# A nanobody against a Pseudomonas immunity protein

The target was an immunity protein from a Pseudomonas contact-dependent growth inhibition system, or possibly one domain of it, and the binder was a 118-residue nanobody.

Target sequence: MEDLCRAIRQDICTSELLPIAVSELDKDVLIGFMNDAELLSGVCRLPLRYWKDNSLLAQKMLAILKRDEGLIAADSDAVGFSKALENNLCAVLLRLEC

Starting nanobody: QVKLEESGGGLVQAGGSLRLSCAASGSISSNSLVGWFRQAPGKEREFVADIELSDNDTYYADSVKGRFTIYRDNYKNTVYLQMNSLKPEDTAVYYCNALDIDTLTQYWGQGTQVTVSS

The predicted pose of the binder on its target:
Amino acid sequence: MEDLCRAIRQDICTSELLPIAVSELDKDVLIGFMNDAELLSGVCRLPLRYWKDNSLLAQKMLAILKRDEGLIAADSDAVGFSKALENNLCAVLLRLEC
Amino acid sequence: QVKLEESGGGLVQAGGSLRLSCAASGSISSNSLVGWFRQAPGKEREFVADIELSDNDTYYADSVKGRFTIYRDNYKNTVYLQMNSLKPEDTAVYYCNALDIDTLTQYWGQGTQVTVSS
């Protein structure tokens, strides 16, 4: 988990690691090594091109955020990360599904 | 309130070049995408390219990669599309679009005609 959070935060091997990161968030949206929601915080800051290249993964990530909105709402840091990520995912899907 | 004005369209021979401009009046959030869509007669509007204003990250449709370049002028609140090696299939009305990522609000320009003759 430490290496995944660090690699995502640093945008290292992201094309290969993003599906893995989404799979971990599917299991636990608040997952992290040092802090709660550490992985979510890294994913929400990723350049939009990774989601544009994989719109099915963007749809999956959006579904996770909607499914787990109650857990997210109870965590003050995760709320901000989730909102930023949701906006990024919606922006991507609006552009490519026109 | 944001208004987008396209310019630079016209008639050009295949293999030629054009530069489209999209000038914004009003304030565009730094957390926005600005880019270009195109619509040929009888076809659906399709994505061409955009630029993320926060970090100048660019993205291109596969059909235009290597031929088109999107960039911005930091001083003029203007986004450009340099179109090189133009083909007849590039013939379309080109629309500028801005999307505010925080509000998901979109702004559209009026369109500019690009016609590429064989």

Numbering runs sequentially along each chain and follows no antibody scheme. All structures and binding outcomes here came from computational prediction, and none was measured.

The site was mostly helical. On one side, the nanobody's CDR2 faced target Leu48, Arg49 and Lys52. On the other, CDR3 lay along target Asn87, Cys90, Ala91 and Leu94. Target Arg95 was met by all three CDRs and the framework. Each mutant was built on the best design so far, called the reference, and compared with it.

## CDR3 along the target helix

The first mutant was L99I+D102N+L104I. Binder Leu99 had rested on target Ala91 and Leu94, Asp102 had made a backbone hydrogen bond to target Asn87, and Leu104 had covered target Cys90, Ala91 and Leu94. The prediction was enhanced binding, so all three mutations entered the reference.

Ile99 added target Arg95 to its contacts, Asn102 only grazed Asn87, and Ile104 traded Leu94 for Asn87. Elsewhere, binder Leu33 reached target Lys52, binder Phe47 met Arg95, and binder Glu52 hydrogen-bonded to the backbone of target Leu48. The β-branched side chains may have helped reseat the nanobody, but no single mutation could be credited.

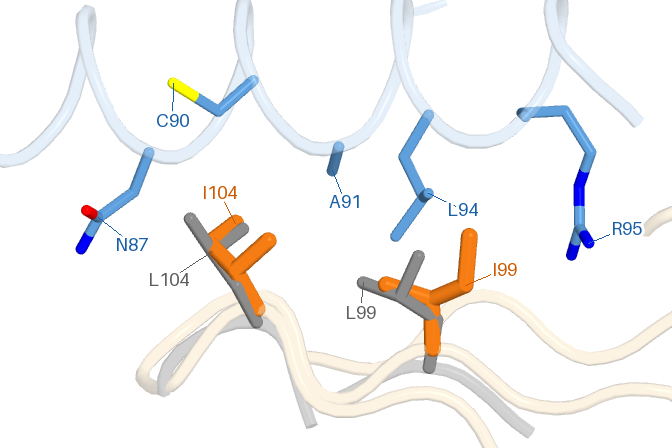
L104I and L99I beside target Asn87, Cys90, Ala91, Leu94 and Arg95, with old side chains gray, new ones orange and target residues blue. The close-ups each come from a single predicted structure, whose polar contacts are dashed; the discussion ignores those that don't recur across predictions.

## The CDR2 and CDR3 flanks

In D57L+Y59L+I104L, three binder positions became leucine. Asp57 had formed a salt bridge with target Arg49, Tyr59 had leaned on target Arg49, Lys52 and Asp53, and Ile104 had touched target Asn87, Cys90 and Ala91. Predicted binding deteriorated sharply against the reference. The nanobody could not be placed reliably. Removing polar groups opposite a charged surface was a plausible cause, though the three effects were inseparable.

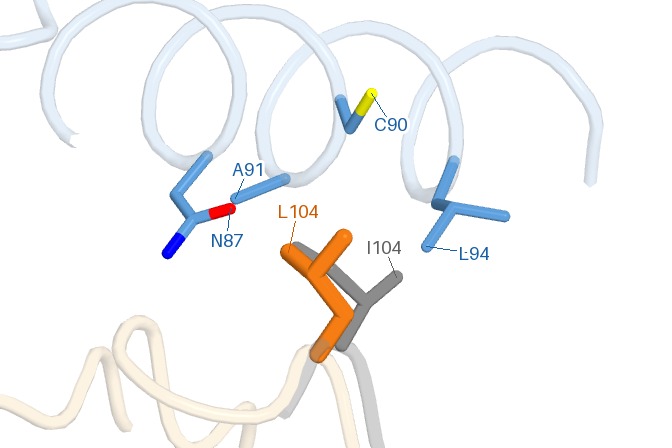
I104L beside target Asn87, Cys90, Ala91 and Leu94.

Y59F removed only the hydroxyl of binder Tyr59, which had hydrogen-bonded to target Asp53. This weakened the computed affinity for the target. The ring stayed against target Arg49 and Lys52 but lost Asp53, so the cost probably came from giving up a polar interaction with nothing in return.

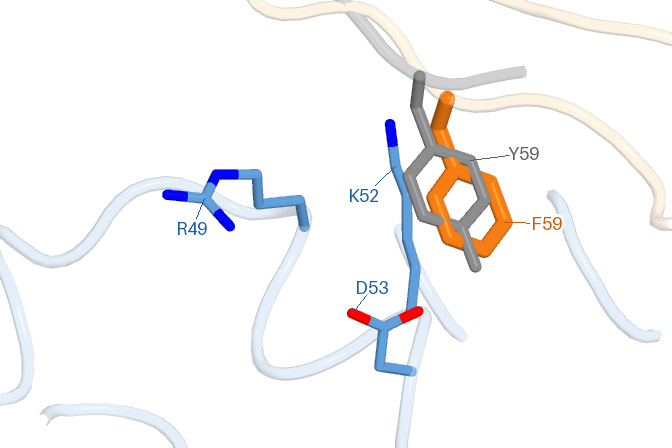
Y59F with target Arg49, Lys52 and Asp53.

I101Q put an amide where CDR3 Ile101 had lain against target Asn87 and Ala91. Within the nanobody, this change greatly decreased predicted affinity. No dependable pose emerged, but the methyl group of Ala91 would presumably suit a hydrocarbon neighbour better than a flexible, polar one.

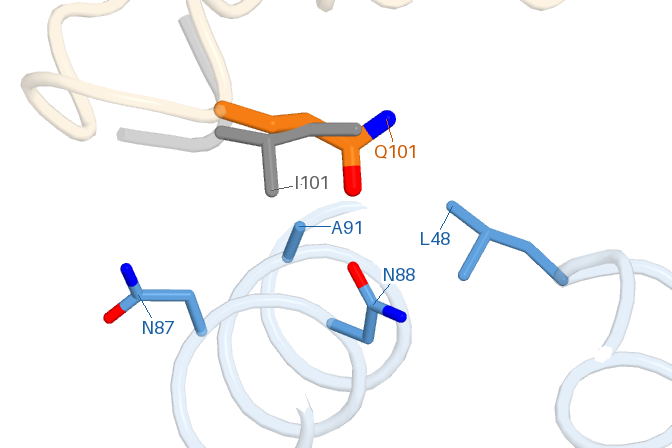
I101Q laid onto the reference pose, near target Leu48, Asn87, Asn88 and Ala91.

D57S shortened and neutralized binder Asp57, the salt-bridge partner of target Arg49. Swapping in serine left the nanobody a weaker binder in the prediction. Ser57 found no stable contact, and binder Leu33, Glu52 and Ile101 also lost interactions, suggesting that the bridge helped seat the wider interface.

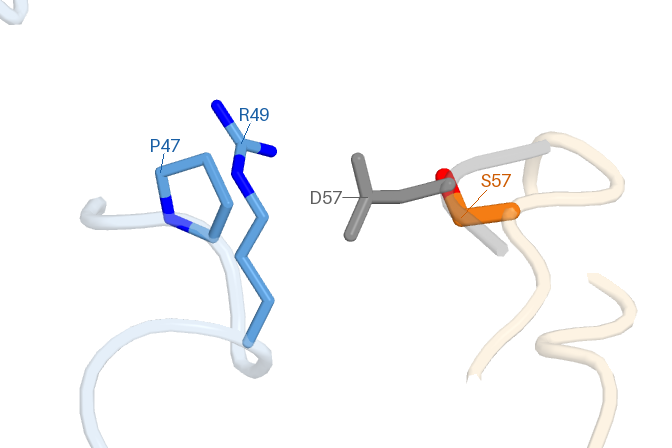
D57S beside target Pro47 and Arg49.

## The centre, around target Leu48, Lys52 and Arg95

L33I moved the branch point of CDR1 Leu33, which had touched target Leu48 and Lys52. The prediction was greatly reduced binding. There was no trustworthy complex to inspect. Since the two side chains are equal in size and similarly hydrophobic, shape or backbone preference probably mattered.

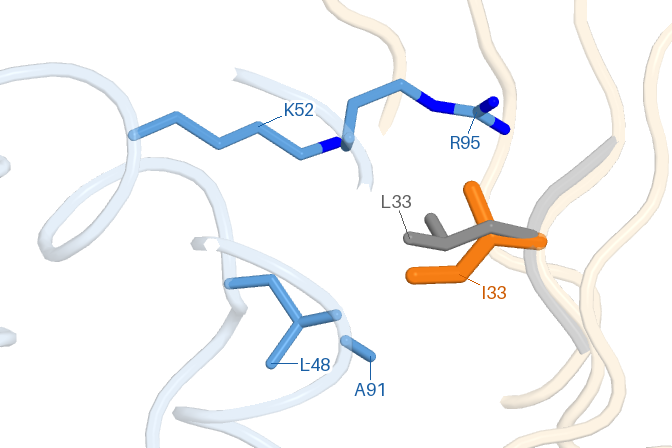
L33I laid onto the reference pose, among target Leu48, Lys52, Ala91 and Arg95.

V34D+D50Y+N97W changed three binder residues around target Arg95. Val34 had only brushed it, Asp50 had formed salt bridges to it and to target Lys52, and Asn97 had hydrogen-bonded to it. Modelled binding fell far below that of the reference, and the pose was uncertain. Two large aromatics may have crowded the arginine while removing its polar partners, and the new charge at 34 may have disturbed the nanobody itself.

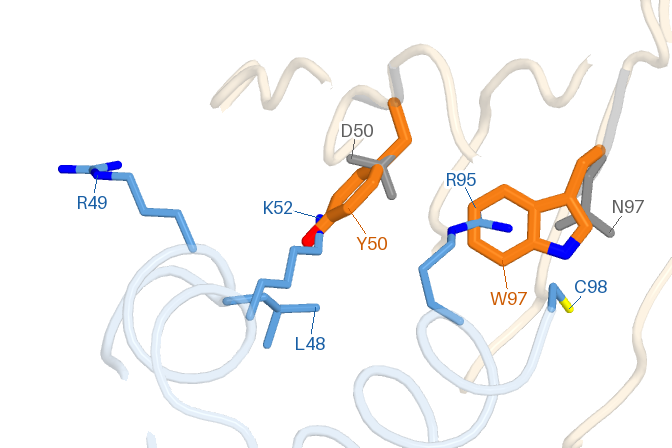
D50Y and N97W laid onto the reference pose, with target Leu48, Arg49, Lys52, Arg95 and Cys98.

N97S replaced binder Asn97, the hydrogen-bond partner of target Arg95, with a shorter polar residue. It weakened predicted affinity. Ser97 made no lasting contact, probably for lack of reach. Binder Glu52 gained a salt bridge to target Lys52 but lost its backbone bond to target Leu48, while binder Leu33 left Leu48 and binder Asp57 lay less snugly against target Arg49.

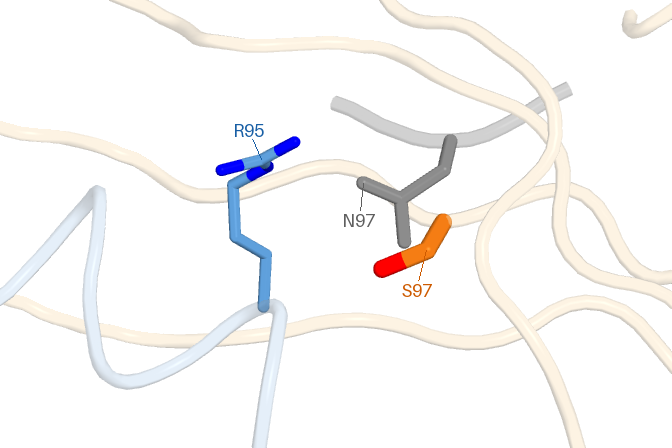
N97S opposite target Arg95.

L33Y+E52R+D57G spanned CDR1 and CDR2. Binder Leu33 had touched target Leu48 and Lys52, binder Glu52 had bonded to the Leu48 backbone, and binder Asp57 had paired with target Arg49. Together the changes greatly decreased the nanobody's computed affinity, leaving no credible pose. Removing two acids and adding an arginine opposite a basic patch was likely unfavorable, although the bulky tyrosine could also have contributed.

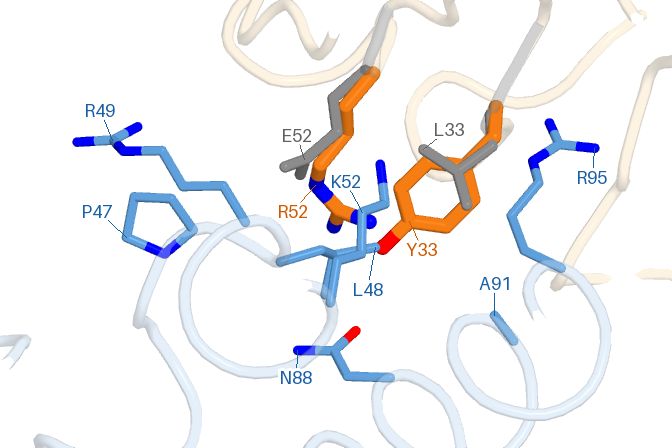
L33Y and E52R laid onto the reference pose, near target residues including Leu48, Arg49, Lys52 and Arg95.

D50E added a methylene to binder Asp50, which had bridged target Lys52 and Arg95 and nestled against the latter. Swapping in glutamate gave a far weaker predicted binder. Both salt bridges survived, but the close fit to Arg95 went, as did the contacts that binder Leu33, Phe47 and Glu52 had gained in the first mutant. The longer acid may have kept its partners by nudging the surfaces apart.

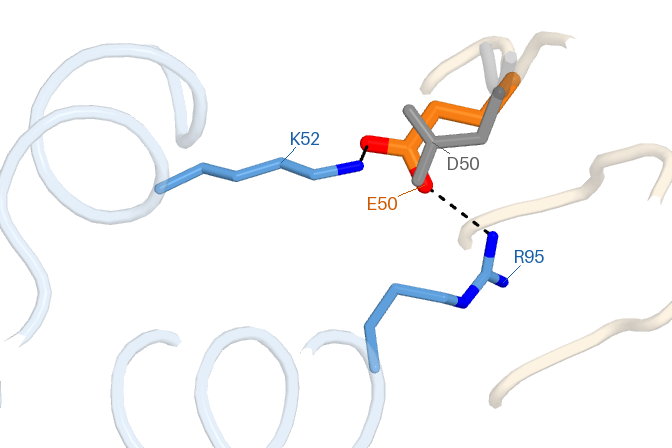
D50E with target Lys52 and Arg95.

## The CDR2 edge

D57Q offered target Arg49 a longer, neutral amide in place of its salt bridge to binder Asp57. The prediction was much reduced binding. Gln57 hydrogen-bonded to Arg49, and binder Tyr59 lost its close fit against target Asp53. A neutral hydrogen bond apparently could not replace the charge pair, though the contacts did not explain why glutamine cost more than serine.

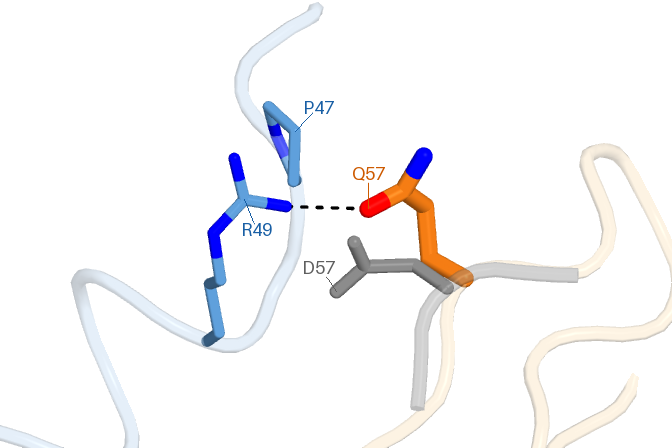
D57Q beside target Pro47 and Arg49.

Y59D put a small acid in place of binder Tyr59, which had lain across target Arg49, Lys52 and Asp53 and hydrogen-bonded to the last. Predicted binding improved over the reference, and the mutation was carried forward.

Asp59 sat against target Lys52 and formed a salt bridge with it. Binder Asp57 picked up target Pro47, while binder Leu33 lost Lys52 and binder Phe47 lost target Arg95. Like phenylalanine, aspartate gave up the bond to Asp53, but it supplied a charge pair that probably more than repaid the loss.

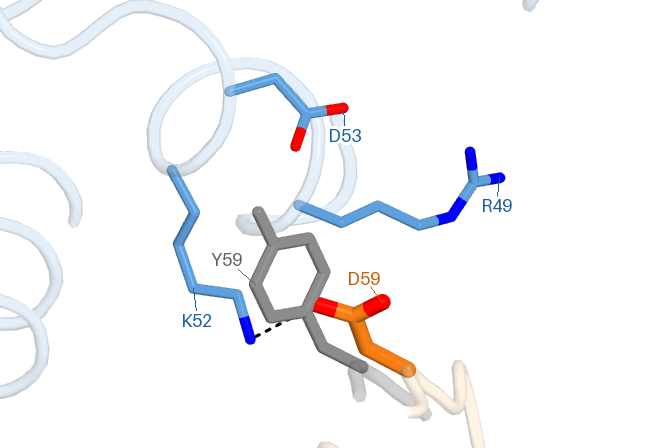
Y59D with target Arg49, Lys52 and Asp53.

## CDR1 and CDR2 beside target Arg95

D50W placed an indole where binder Asp50 had still paired with target Lys52 and Arg95. It severely weakened modelled affinity relative to the new reference. No reliable pose was found, and both the added bulk and the lost charge were plausible causes.

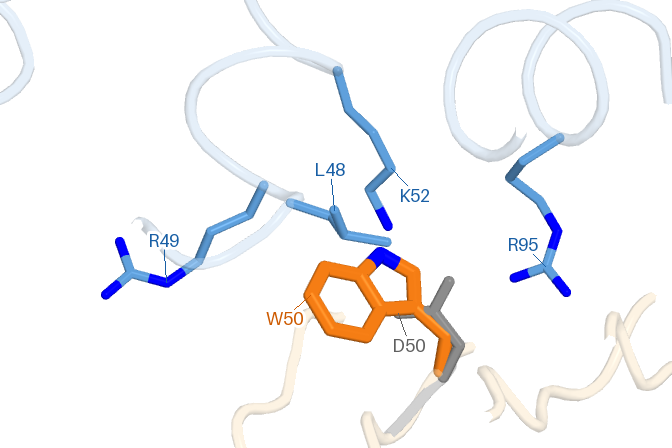
D50W laid onto the reference pose, among target Leu48, Arg49, Lys52 and Arg95.

D50L exchanged the same doubly bridged aspartate for a hydrocarbon of roughly similar shape. This change greatly decreased the nanobody's expected affinity, and its placement was unresolved. With bulk less of an issue, the likely problem was leaving two target cations without their shared counter-charge.

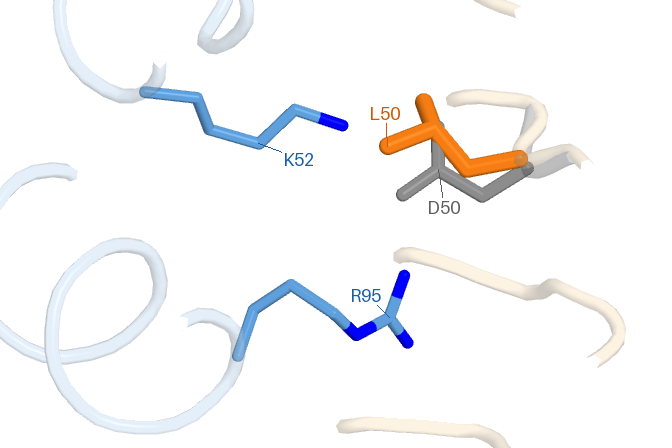
D50L laid onto the reference pose, with target Lys52 and Arg95.

L33N introduced an amide at binder Leu33, which in this reference touched target Leu48 and Arg95. Swapping in asparagine was predicted to leave a much weaker binder, with no convincing pose. Taken with L33I, this suggested that the position needed both the hydrophobicity and the shape of leucine.

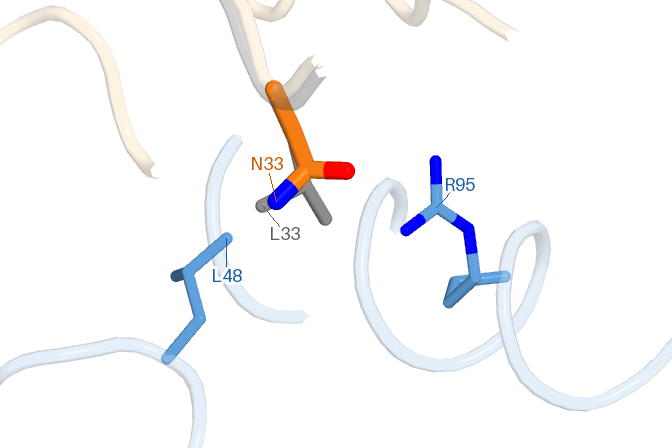
L33N laid onto the reference pose, beside target Leu48 and Arg95.

## The rim at target Arg49 and Leu94

D57W+D59W+Q106I altered both flanks of the binder. Asp57 had touched target Pro47 and bridged to Arg49, Asp59 had bridged to target Lys52, and Gln106 had rested on target Leu94. The prediction was strongly reduced binding.

Both tryptophans lay against target Arg49, Trp59 also touched Lys52 and hydrogen-bonded to Asp53, and Ile106 kept Leu94. Binder Asp55 gained a salt bridge to Arg49, and binder Asn102 a backbone hydrogen bond to target Asn87. These additions seemingly could not replace the two original charge pairs, though no mutation was tested alone.

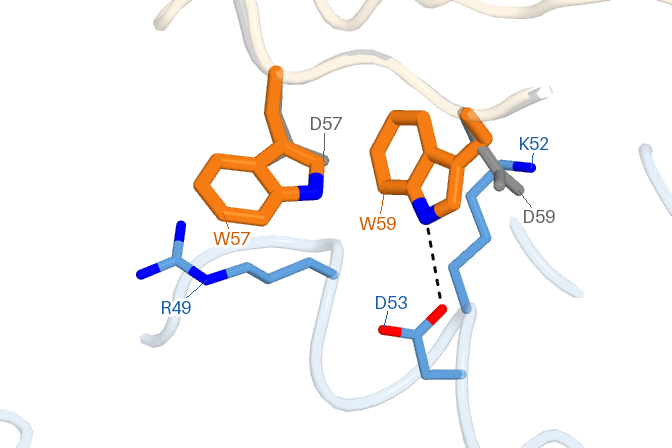
D59W and D57W near target Arg49, Lys52 and Asp53, with the reference binder laid onto the mutant's pose.

## The whole interface

The best design was L99I+D102N+L104I+Y59D. It was predicted to bind far better than the starting nanobody, and its interface was modelled with confidence.

Final sequence: QVKLEESGGGLVQAGGSLRLSCAASGSISSNSLVGWFRQAPGKEREFVADIELSDNDTDYADSVKGRFTIYRDNYKNTVYLQMNSLKPEDTAVYYCNAIDINTITQYWGQGTQVTVSS

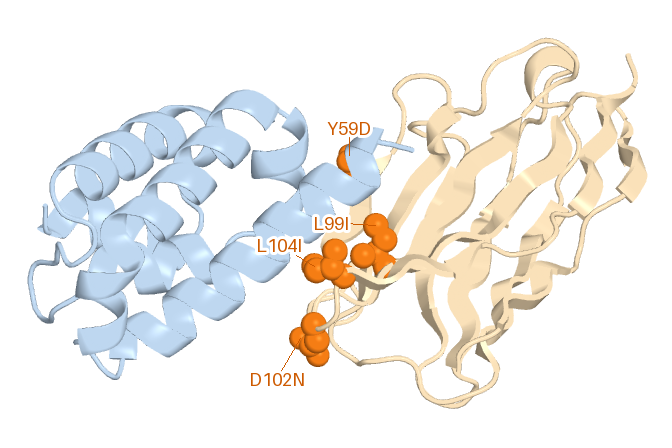
The final complex, with the target pale blue, the binder pale orange and side chains that differ from the start as orange spheres.

The predictions favored an acidic CDR2 opposite the target's basic residues: binder Asp50 for target Lys52 and Arg95, Asp57 for target Arg49, and Asp59 for target Lys52. Length appeared to matter as well as charge, since even glutamate failed at 50. Binder Asn97 supplied a hydrogen bond to target Arg95, and binder Glu52 one to the backbone of target Leu48.

Around these polar contacts, the predictions favored aliphatic side chains: binder Leu33 against target Leu48, and isoleucines at 99, 101 and 104 around target Ala91, although those at 99 and 104 were favored only as a set with Asn102. Framework Phe37 and Trp108 covered target Cys98.

The changes to avoid, on this computed evidence, were neutralizing binder position 50 or 57, reshaping Leu33, shortening Asn97, putting amides at 33 or 101, and facing the target's basic patch with hydrophobic bulk in place of short acids.